Sequence Changes in a Minibinder Against the Deacetylase BshB1

The target was the bacterial bacillithiol biosynthesis deacetylase BshB1, and the binder was a minibinder of 93 residues.

Target sequence: MPHSLDLVAIGAHPDDVEMTSGGWLCLAAEQGYRTGVIHLTKGEMGTRGTAAQRVREARAAAKVMGCSVLEFAGLKDGFIRADDASTHRLVELLRKLKPRVVIAPYLQCHHPDHEAAAALAVRAVHLAGLKGYKSRISPHRVIRLVHGRYSRHFEPAFYVDVSRVIERKRRAIECYSSQFTPVSGQPETRMAAQGFLDQYMSLTAQLGLKAGCAHAEAYWLSSAPALNDPVAVLSAGVQHHMIR
Starting binder sequence, the first baseline: MAKNSKKISSKKFMKIVKEHRIEVLKGFPQSQIATFPSVSIGIIFRSTKNPDKFYVSVEFDMALQVFEITKEQAEELKDKENFQKYAKEVYES

Here is the predicted structure of the unmutated complex.
């Protein structure tokens, strides 16, 4: 029997998912959920690192996060489009993995591959559930598509309290030594600059201030969910009283 | 404007947020500053334990920087156009 996943995160380049959604992925794995990552590309056009190196780093990060599955969709870095061929590849991955919840990039971003990845994910999630969309694999209806925060702010539909996994998230990001480690003799980039990851952790702490916890990840939904037990949902997970 | 503010470390910022009560005096949900890289959000805040000390945070493409500012700057930066000018000066410095 194919193994269905509970949560799959889709990102354009290796490290995107770990930055935006690594905390939720770590948490879900600790909670006994089966998780996965789909990197649309191998990041092969990046200033630092090689495709082979990025793949090894992605596998290490997935292990740190406790992911059950890691997939690469084989799209070309710099040229992600929601075209028919790319959509078909992603639909087949979604039908294979059968995720209940999918995390995609937020719809707006200054990086064109992130915007294209979001558009592709929206299209593929919709088509994966349609009987009329033919592929080798049976239709699969994703229950919820949510969007993770990259550089563009949105009004969050919800936060995930990642305080207890924040160090594990950091370790997952640091698996990408080609991207986040300042190394003499390699080209300079903003993410490899001294202090960048600490400034990112400050951002998670500022989001936590808004969420009422030490560190948070923010998520967007296109429409409000209907709740079966709103008392249980709205009262769950709160152990702190007030952010001061 | 920006040269009158002092950057504080991420460690100090996270300590303040963890250990103090924070009063957010103004927040900007999405910066509409047309700078590259994009500026996403910023807040003006103070600790209620040290109410004479004011701070501003500015996010540049997932990296949050925090600066100590004067009370006069805190009032001035509540204006969206002034905040955008400040953020641009920080980015260019």
């Amino acid at each position: 029997m194919p193994h269905s996943l509970d949560l799959v995160a889709i990102g354009a380049h290796p490290d995107d998912v770990e930055m935006t959604s690594g905390g939720w992925l770590c948490l879900a794995a600790e909670q006994g959920y089966r998780t996965g990552v789909i990197h649309l590309t191998k990041g092969e056009m990046g200033t630092r690192g090689t495709a082979a190196q990025r793949v090894r780093e992605a596998r290490a990060a997935a292990k740190v996060m406790g992911c059950s599955v890691l997939e690469f969709a084989g799209l070309k870095d710099g040229f992600i489009r929601a075209d028919d061929a790319s959509t078909h590849r992603l639909v087949e991955l979604l039908r294979k993995l059968k995720p209940r919840v999918v995390i995609a990039p937020y719809l707006q971003c200054h990086h064109p591959d992130h915007e294209a990845a979001a558009a592709l994910a929206v299209r593929a999630v919709h088509l994966a559930g349609l009987k009329g969309y033919k592929s080798r694999i049976s239709p699969h209806r994703v229950i919820r598509l949510v969007h993770g925060r990259y550089s563009r702010h949105f009004e969050p539909a919800f936060y995930v309290d990642v305080s207890r996994v924040i160090e594990r998230k950091r370790r997952a990001i640091e698996c990408y030594s080609s991207q986040f480690t300042p190394v003499s003799g390699q080209p300079e980039t903003r993410m490899a600059a001294q202090g960048f990851l600490d400034q990112y952790m400050s951002l998670t702490a500022q989001l936590g201030l808004k969420a009422g916890c030490a560190h948070a990840e923010a998520y967007w939904l296109s429409s409000a969910p209907a709740l079966n037990d709103p008392v249980a949902v709205l009262s769950a997970g709160v152990q702190h009283h007030m952010i001061r | 404007m920006a040269k009158n503010s002092k950057k504080i470390s991420s460690k100090k910022f996270m300590k303040i947020v963890k250990e103090h009560r924070i009063e957010v005096l103004k927040g900007f949900p999405q910066s509409q500053i047309a700078t590259f890289p994009s500026v996403s959000i910023g807040i003006i805040f103070r600790s209620t334990k040290n109410p004479d000390k004011f701070y501003v945070s500015v996010e540049f493409d997932m990296a949050l920087q925090v600066f100590e500012i004067t009370k006069e700057q805190a009032e001035e930066l509540k204006d969206k156009e002034n905040f955008q000018k400040y953020a641009k000066e920080v980015y260019e410095s």

No laboratory measurements were used; the structures and the binding outcomes alike are computational predictions.

Once the F13Y, E59P and L64R substitutions were adopted together, the binder was predicted to bind the target far more loosely, and the starting design remained the baseline. In that baseline, F13 on helix 1 lay against the target's S202 and Q206. E59 on strand 3 formed a salt bridge with R149 and touched L203, while L64 on strand 4 shared a backbone hydrogen bond with Q199 and packed against S202, L203 and Q206. The mutant's placement was too uncertain for its new contacts to be read. One plausible contribution was the charge that L64R put in place of an apolar side chain.

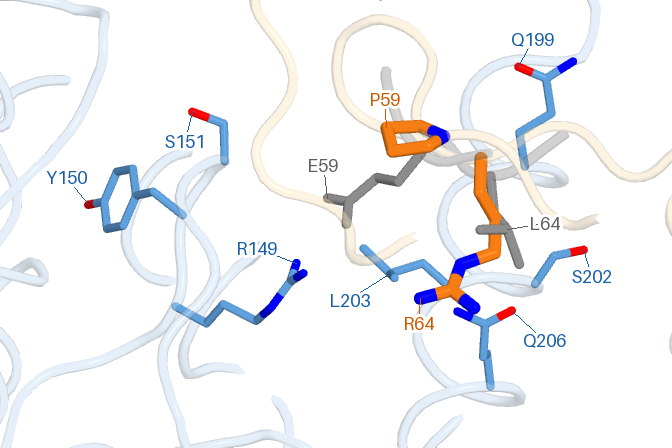
Close-up of L64R and E59P laid onto the earlier design's pose, with the old side chains in gray, the new ones in orange and target residues, including R149, Q199, L203 and Q206, in blue. Dashes in these pictures mark polar contacts in a single prediction; only those that persist from model to model count as bonds in the text.

Entry for E59V and F60W, neighbors on strand 3; relative to the baseline, binding was predicted to deteriorate, and neither substitution was kept. V59 still touched the target's L203 but lost the salt bridge with R149. W60 kept the backbone hydrogen bond to R190 and added side-chain contact with it. Nearby, the binder's D61 lost its contacts with R190, and M62 lost S151. The loss of a negative charge opposite R149 probably mattered, though the pair was not separated.

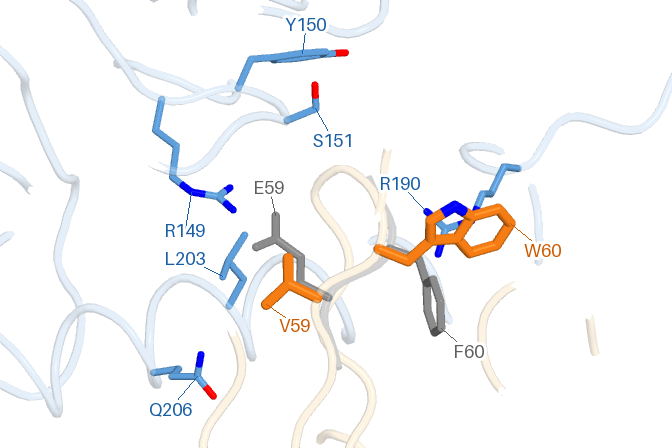
Close-up of E59V and F60W, with the target's R149, R190 and L203 among the residues drawn.

The mutant carrying R21K, I22L and I41S was predicted to lose affinity for the target, so the baseline stood. Residue 21, in a loop, had no steady target contact before or after. On strand 1, L22 kept the contact that I22 had made with L209. On strand 2, I41 had packed against H153, whereas S41 instead formed a hydrogen bond to Q206. Contacts from M62 to M19 and from A63 to Q199 also disappeared, while I43 gained K210 and F45 gained L209. The small polar serine may have been a poor replacement for isoleucine's apolar surface.

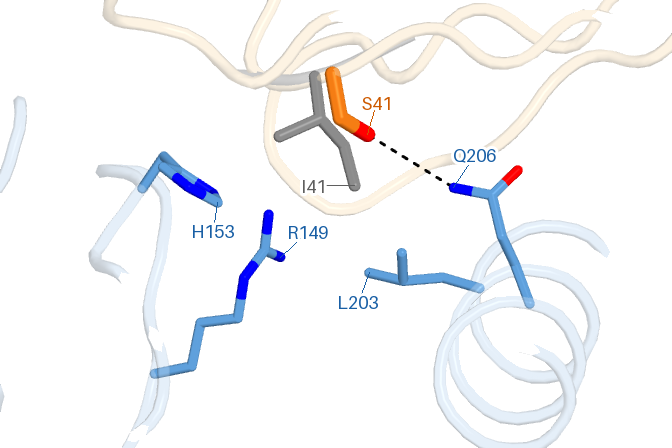
Close-up of I41S, with the target's R149, H153, L203 and Q206 drawn.

Entry: V24K and P29N, both on strand 1, binder against the target: about the same predicted affinity as the baseline, which was retained. V24 had only grazed L209, and P29 had made similarly slight contact with H153 and E155. Neither K24 nor N29 held a steady contact. Elsewhere, the binder's S31 gained a hydrogen bond to K210, and V39 came against R152. Because the original contacts were so slight, there was probably little to lose at either position.

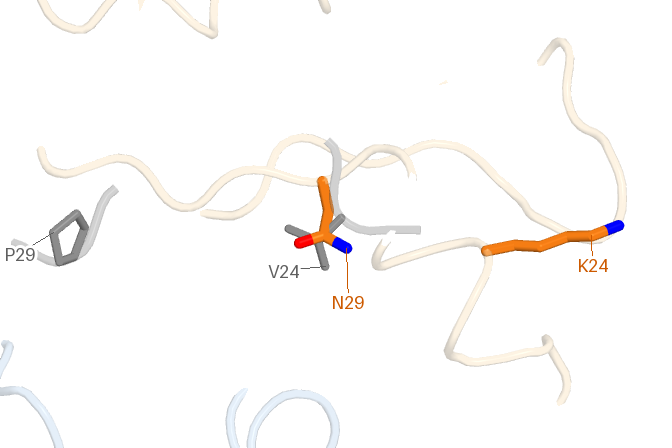
Close-up of V24K and P29N, with the old binder laid onto the new pose and no target residue close enough to be drawn.

Once I22L, V24I and P29N, all on strand 1, were adopted, the binder was predicted to bind the target more tightly, and this mutant became the new baseline. L22 preserved the contact with L209. I24 packed against K210, where V24 had barely reached L209, and N29 now packed against H153. Beyond the substituted sites, M14 gained H215, Q30 gained H153 and F45 gained Q206. The slightly larger apolar side chain of I24 may have helped, but the three substitutions were not tested apart.

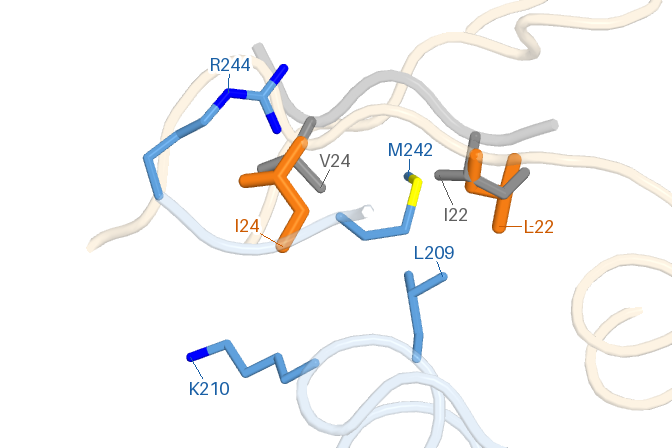
Close-up of V24I and I22L, with the target's L209, K210, M242 and R244 drawn.

Entry for N4K, M14R and F45M; relative to the new baseline, predicted binding persisted almost unchanged, and the three substitutions were set aside. Loop residue 4 had no steady contact in either form. On helix 1, R14 kept M14's contacts with M201, S202, A205 and H215, and added a salt bridge with D198 and a hydrogen bond to that residue's backbone. It also lay near the like-charged R170. On strand 2, M45 kept F45's contact with L209 but lost Q206. Attraction to D198 may have been offset by repulsion from R170.

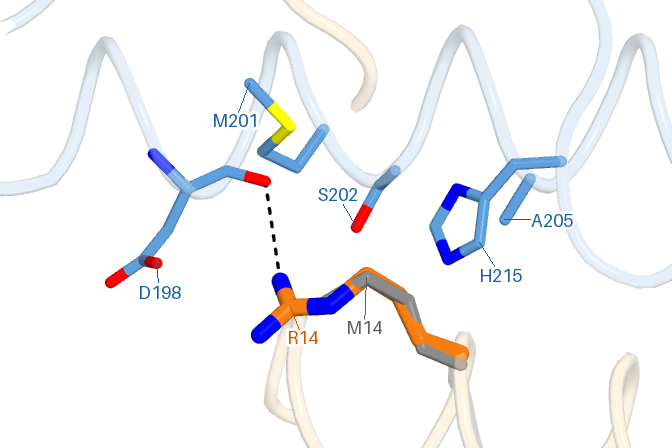
Close-up of M14R, with the target's D198, M201, S202, A205 and H215 drawn.

The mutant combining G27E on strand 1 with F45M on strand 2 was predicted to gain affinity for the target, and it replaced the baseline. G27 had touched nothing steadily; E27 formed a salt bridge with the target's K210, despite lying near the like-charged E155. M45 made only slight contact with Q206 and L209, where F45 had packed firmly, and M14 lost S202. The new charge pairing with K210 is the likelier source of the gain, although G27E was not tested alone.

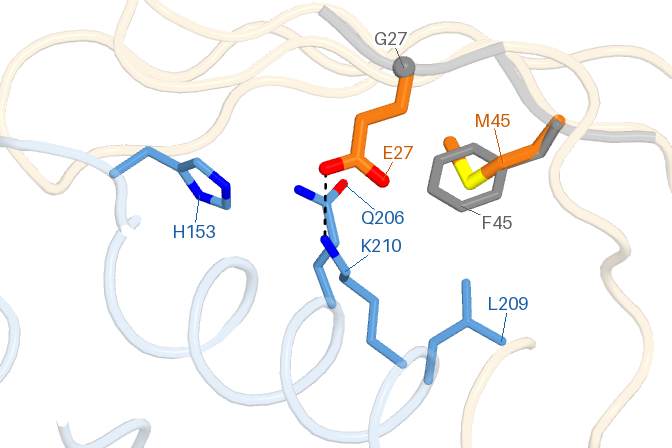
Close-up of F45M and G27E, with the target's H153, Q206, L209 and K210 drawn.

Entry: S10D, M14R and S31K, binder against the target: no clear predicted change from the baseline, which therefore stayed. On helix 1, S10 had bonded to the backbone of D198 and to S202. D10 kept the S202 bond and gained contact with Q199, but lost the bond to D198's backbone and set a second negative charge beside that residue. R14 again bonded to D198's backbone and lay near R170. Loop residue 31 remained without a steady contact. Gains and unfavorable charge pairings may have roughly cancelled.

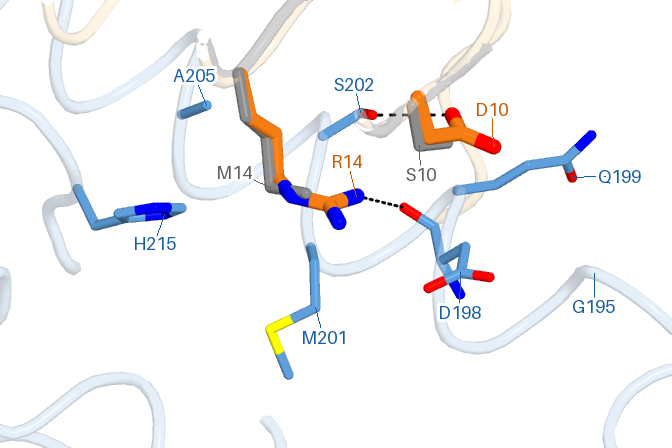
Close-up of M14R and S10D, with the target's D198, Q199, M201 and H215 among the residues drawn.

Once V17Y and L64N were adopted, the binder was predicted to bind the target far more loosely, and the baseline was unchanged. On helix 1, Y17 kept V17's contacts with A205 and L209, reached A214, and bonded to the backbones of L209 and C213. On strand 4, N64 kept the backbone bond with Q199 and gained hydrogen bonds to S202 and Q206, but no longer packed against Q206. F13 lost both S202 and Q206, and S10 lost its bond to S202. Despite the added hydrogen bonds, polar asparagine may have suited leucine's apolar site poorly.

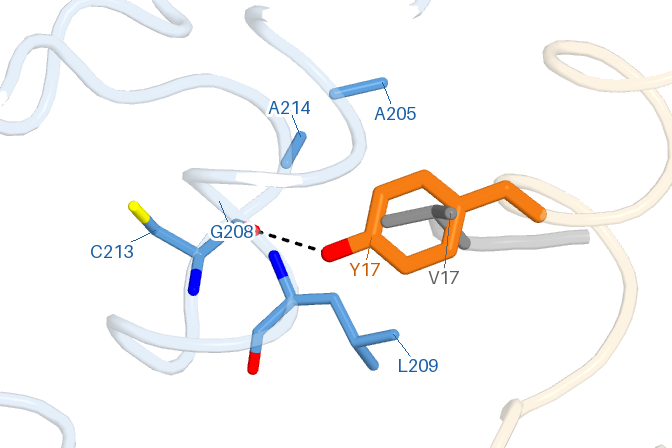
Close-up of V17Y, with the target's A205, G208, L209, C213 and A214 drawn.

Entry for I16M on helix 1 and H20G in the following loop; relative to the baseline, predicted binding stayed about the same, and the earlier sequence was kept. Residue 16 had no steady contact in either form. H20 had bonded to and packed against the target's R244, and G20 lost both interactions. M14 gained S202 and V17 gained A214, which may have compensated.

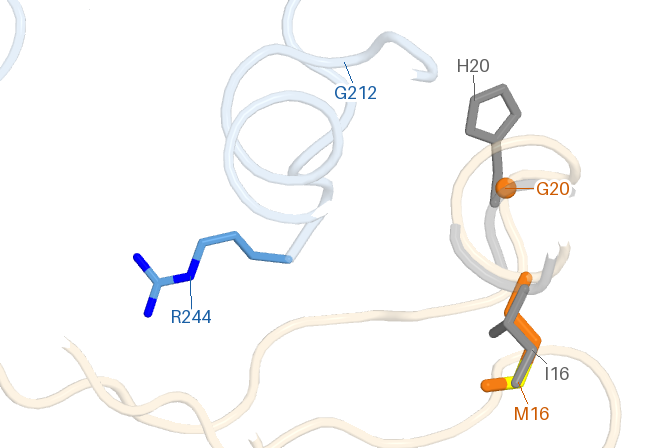
Close-up of H20G and I16M, with the target's G212 and R244 drawn.

The mutant with F13H on helix 1 and I43T on strand 2 was predicted to keep roughly the affinity of the baseline, which was not replaced. H13 still packed against S202 and Q206 and formed hydrogen bonds to both. T43 only grazed Q206, where I43 had packed, and S57 lost its hydrogen bond to that same target residue. Histidine, also aromatic but more polar, may have made up for these losses.

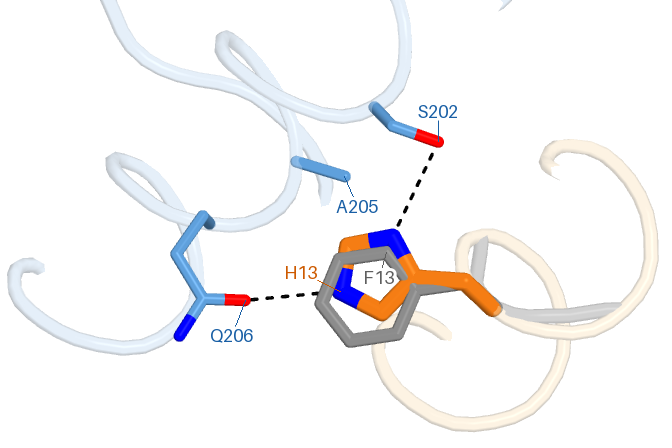
Close-up of F13H, with the target's S202, A205 and Q206 drawn.

Entry: I43M, D61P and L64E, binder against the target: a large predicted regression from the baseline, which was retained. M43 kept Q206 and added K210. In the loop after strand 3, P61 packed against S151 and made a backbone hydrogen bond to R190, where D61 had only grazed S151 and F196. E64 kept all of L64's contacts and added hydrogen bonds to S202 and Q206. F13 and S10, however, each lost contact with S202. The contact list does not account for so large a drop; a charge in leucine's apolar setting is one possible reason.

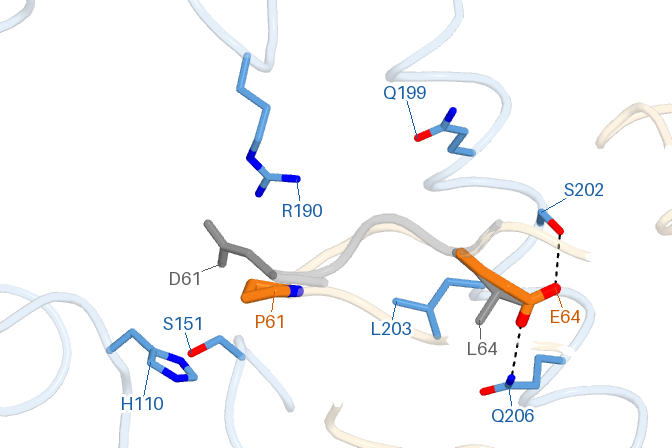
Close-up of L64E and D61P, with the target's S151, R190, Q199, S202 and Q206 among the residues drawn.

Once F13L, E27W and Q30D were adopted, the binder was predicted to bind the target far more loosely, and none of the three was carried forward. L13 kept S202 but lost Q206. W27 packed against H153 and gave up the salt bridge with K210. In the loop after strand 1, D30 kept Q30's bond to the backbone of H153 and gained a salt bridge with R152, but no longer packed against H153. Losing the charge pairing with K210 probably contributed.

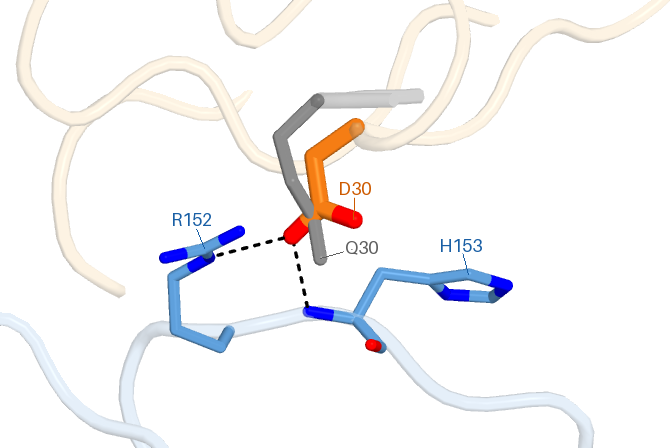
Close-up of Q30D, with the target's R152 and H153 drawn.

Entry for F13Y, V17T and M62L; relative to the baseline, binding was predicted to deteriorate greatly, and the baseline held. Y13 touched only Q199, and T17 lost V17's contacts with A205 and L209. In the loop before strand 4, L62 kept Y150, S151 and Y200 but lost M19. S10 lost all its contacts, although K15 gained a salt bridge with D198 and I16 met A205. Threonine's polarity may have suited V17's apolar site poorly, but the whole helix had changed its contacts.

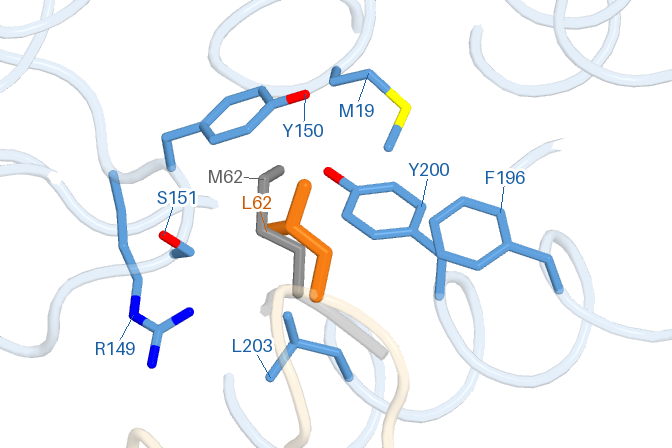
Close-up of M62L, with the target's M19, Y150, S151 and Y200 among the residues drawn.

The mutant with Q30S and A63Y was predicted to lose a great deal of affinity for the target, leaving the baseline in place. S30 only grazed R152 and H153, and the bond to H153's backbone was gone. On strand 4, Y63 kept A63's contacts with F196 and Q199 and added R190, while M14 gained S202. Serine was probably too short to replace glutamine's contacts, though a cost from the bulky tyrosine cannot be excluded.

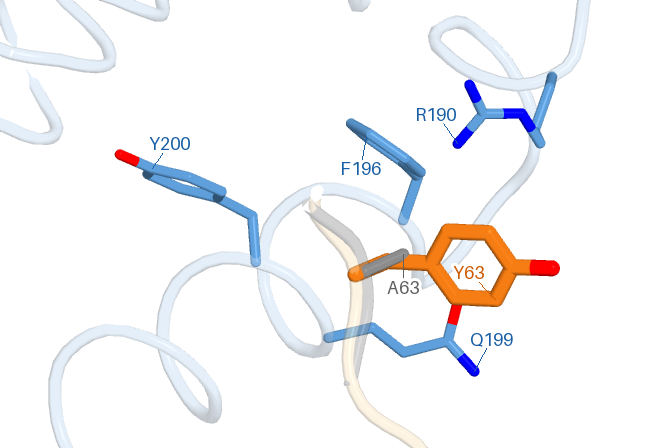
Close-up of A63Y, with the target's R190, F196, Q199 and Y200 drawn.

Entry: I24V, E27G and M45F, binder against the target: a large predicted regression from the baseline, which again stood. V24 kept L209 and gained M242, and F45 packed against L209 more firmly than M45 had. G27, however, lost the salt bridge with K210. On helix 1, M14 lost A205, V17 lost L209 and K18 lost A214, although other contacts appeared there. The missing negative charge is the plainest candidate, but three substitutions changed at once.

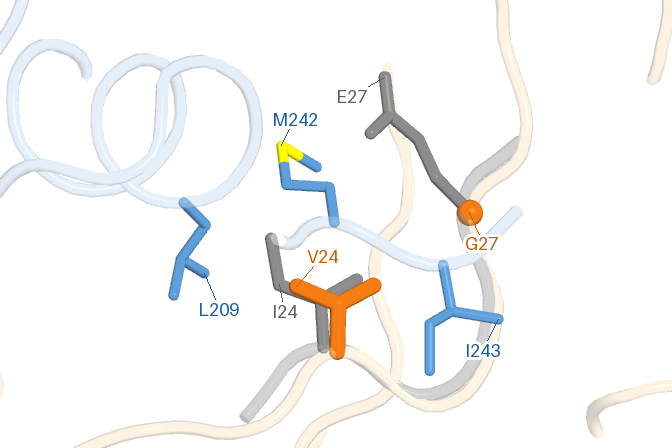
Close-up of I24V and E27G, with the old binder laid onto the new pose and the target's L209, M242 and I243 drawn.

The best design overall was therefore the G27E and F45M mutant, which also carried I22L, V24I and P29N. It was predicted to bind far better than the starting design.

Final binder sequence: MAKNSKKISSKKFMKIVKEHRLEILKEFNQSQIATFPSVSIGIIMRSTKNPDKFYVSVEFDMALQVFEITKEQAEELKDKENFQKYAKEVYES

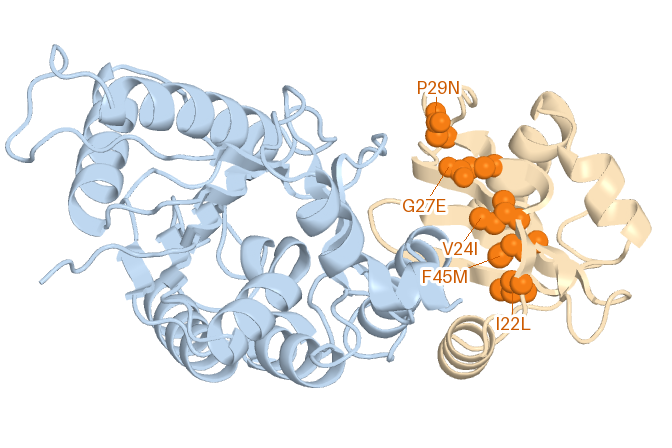
The whole final complex, with the target in pale blue, the binder in pale orange and the side chains that differ from the start shown as orange spheres.

The predictions favor a binder that keeps an apolar side chain at L64, facing S202, L203 and Q206: arginine, asparagine and glutamate there all accompanied large losses, even when new hydrogen bonds formed. At position 13 they favor an aromatic side chain against S202 and Q206. Histidine appeared tolerable, whereas tyrosine and leucine occurred only in much weaker mutants. V17 seems best left as a modest apolar residue near A205 and L209, since tyrosine and threonine both coincided with large losses.

Charge appears to matter at two places. E27 is favored opposite K210, and E59 opposite R149; mutants lacking either were predicted to be weaker. Q30 is also worth keeping beside R152 and H153, because neither aspartate nor serine replaced it successfully. On strand 1, L22, I24 and N29 belong to a favored combination, but their separate shares are unknown. Positions 10, 14, 16 and 20 tolerated the substitutions tried. What to avoid, above all, is polarity or charge at L64 and loss of the acidic side chains at 27 and 59. These lessons stay provisional, because every mutant combined at least two substitutions.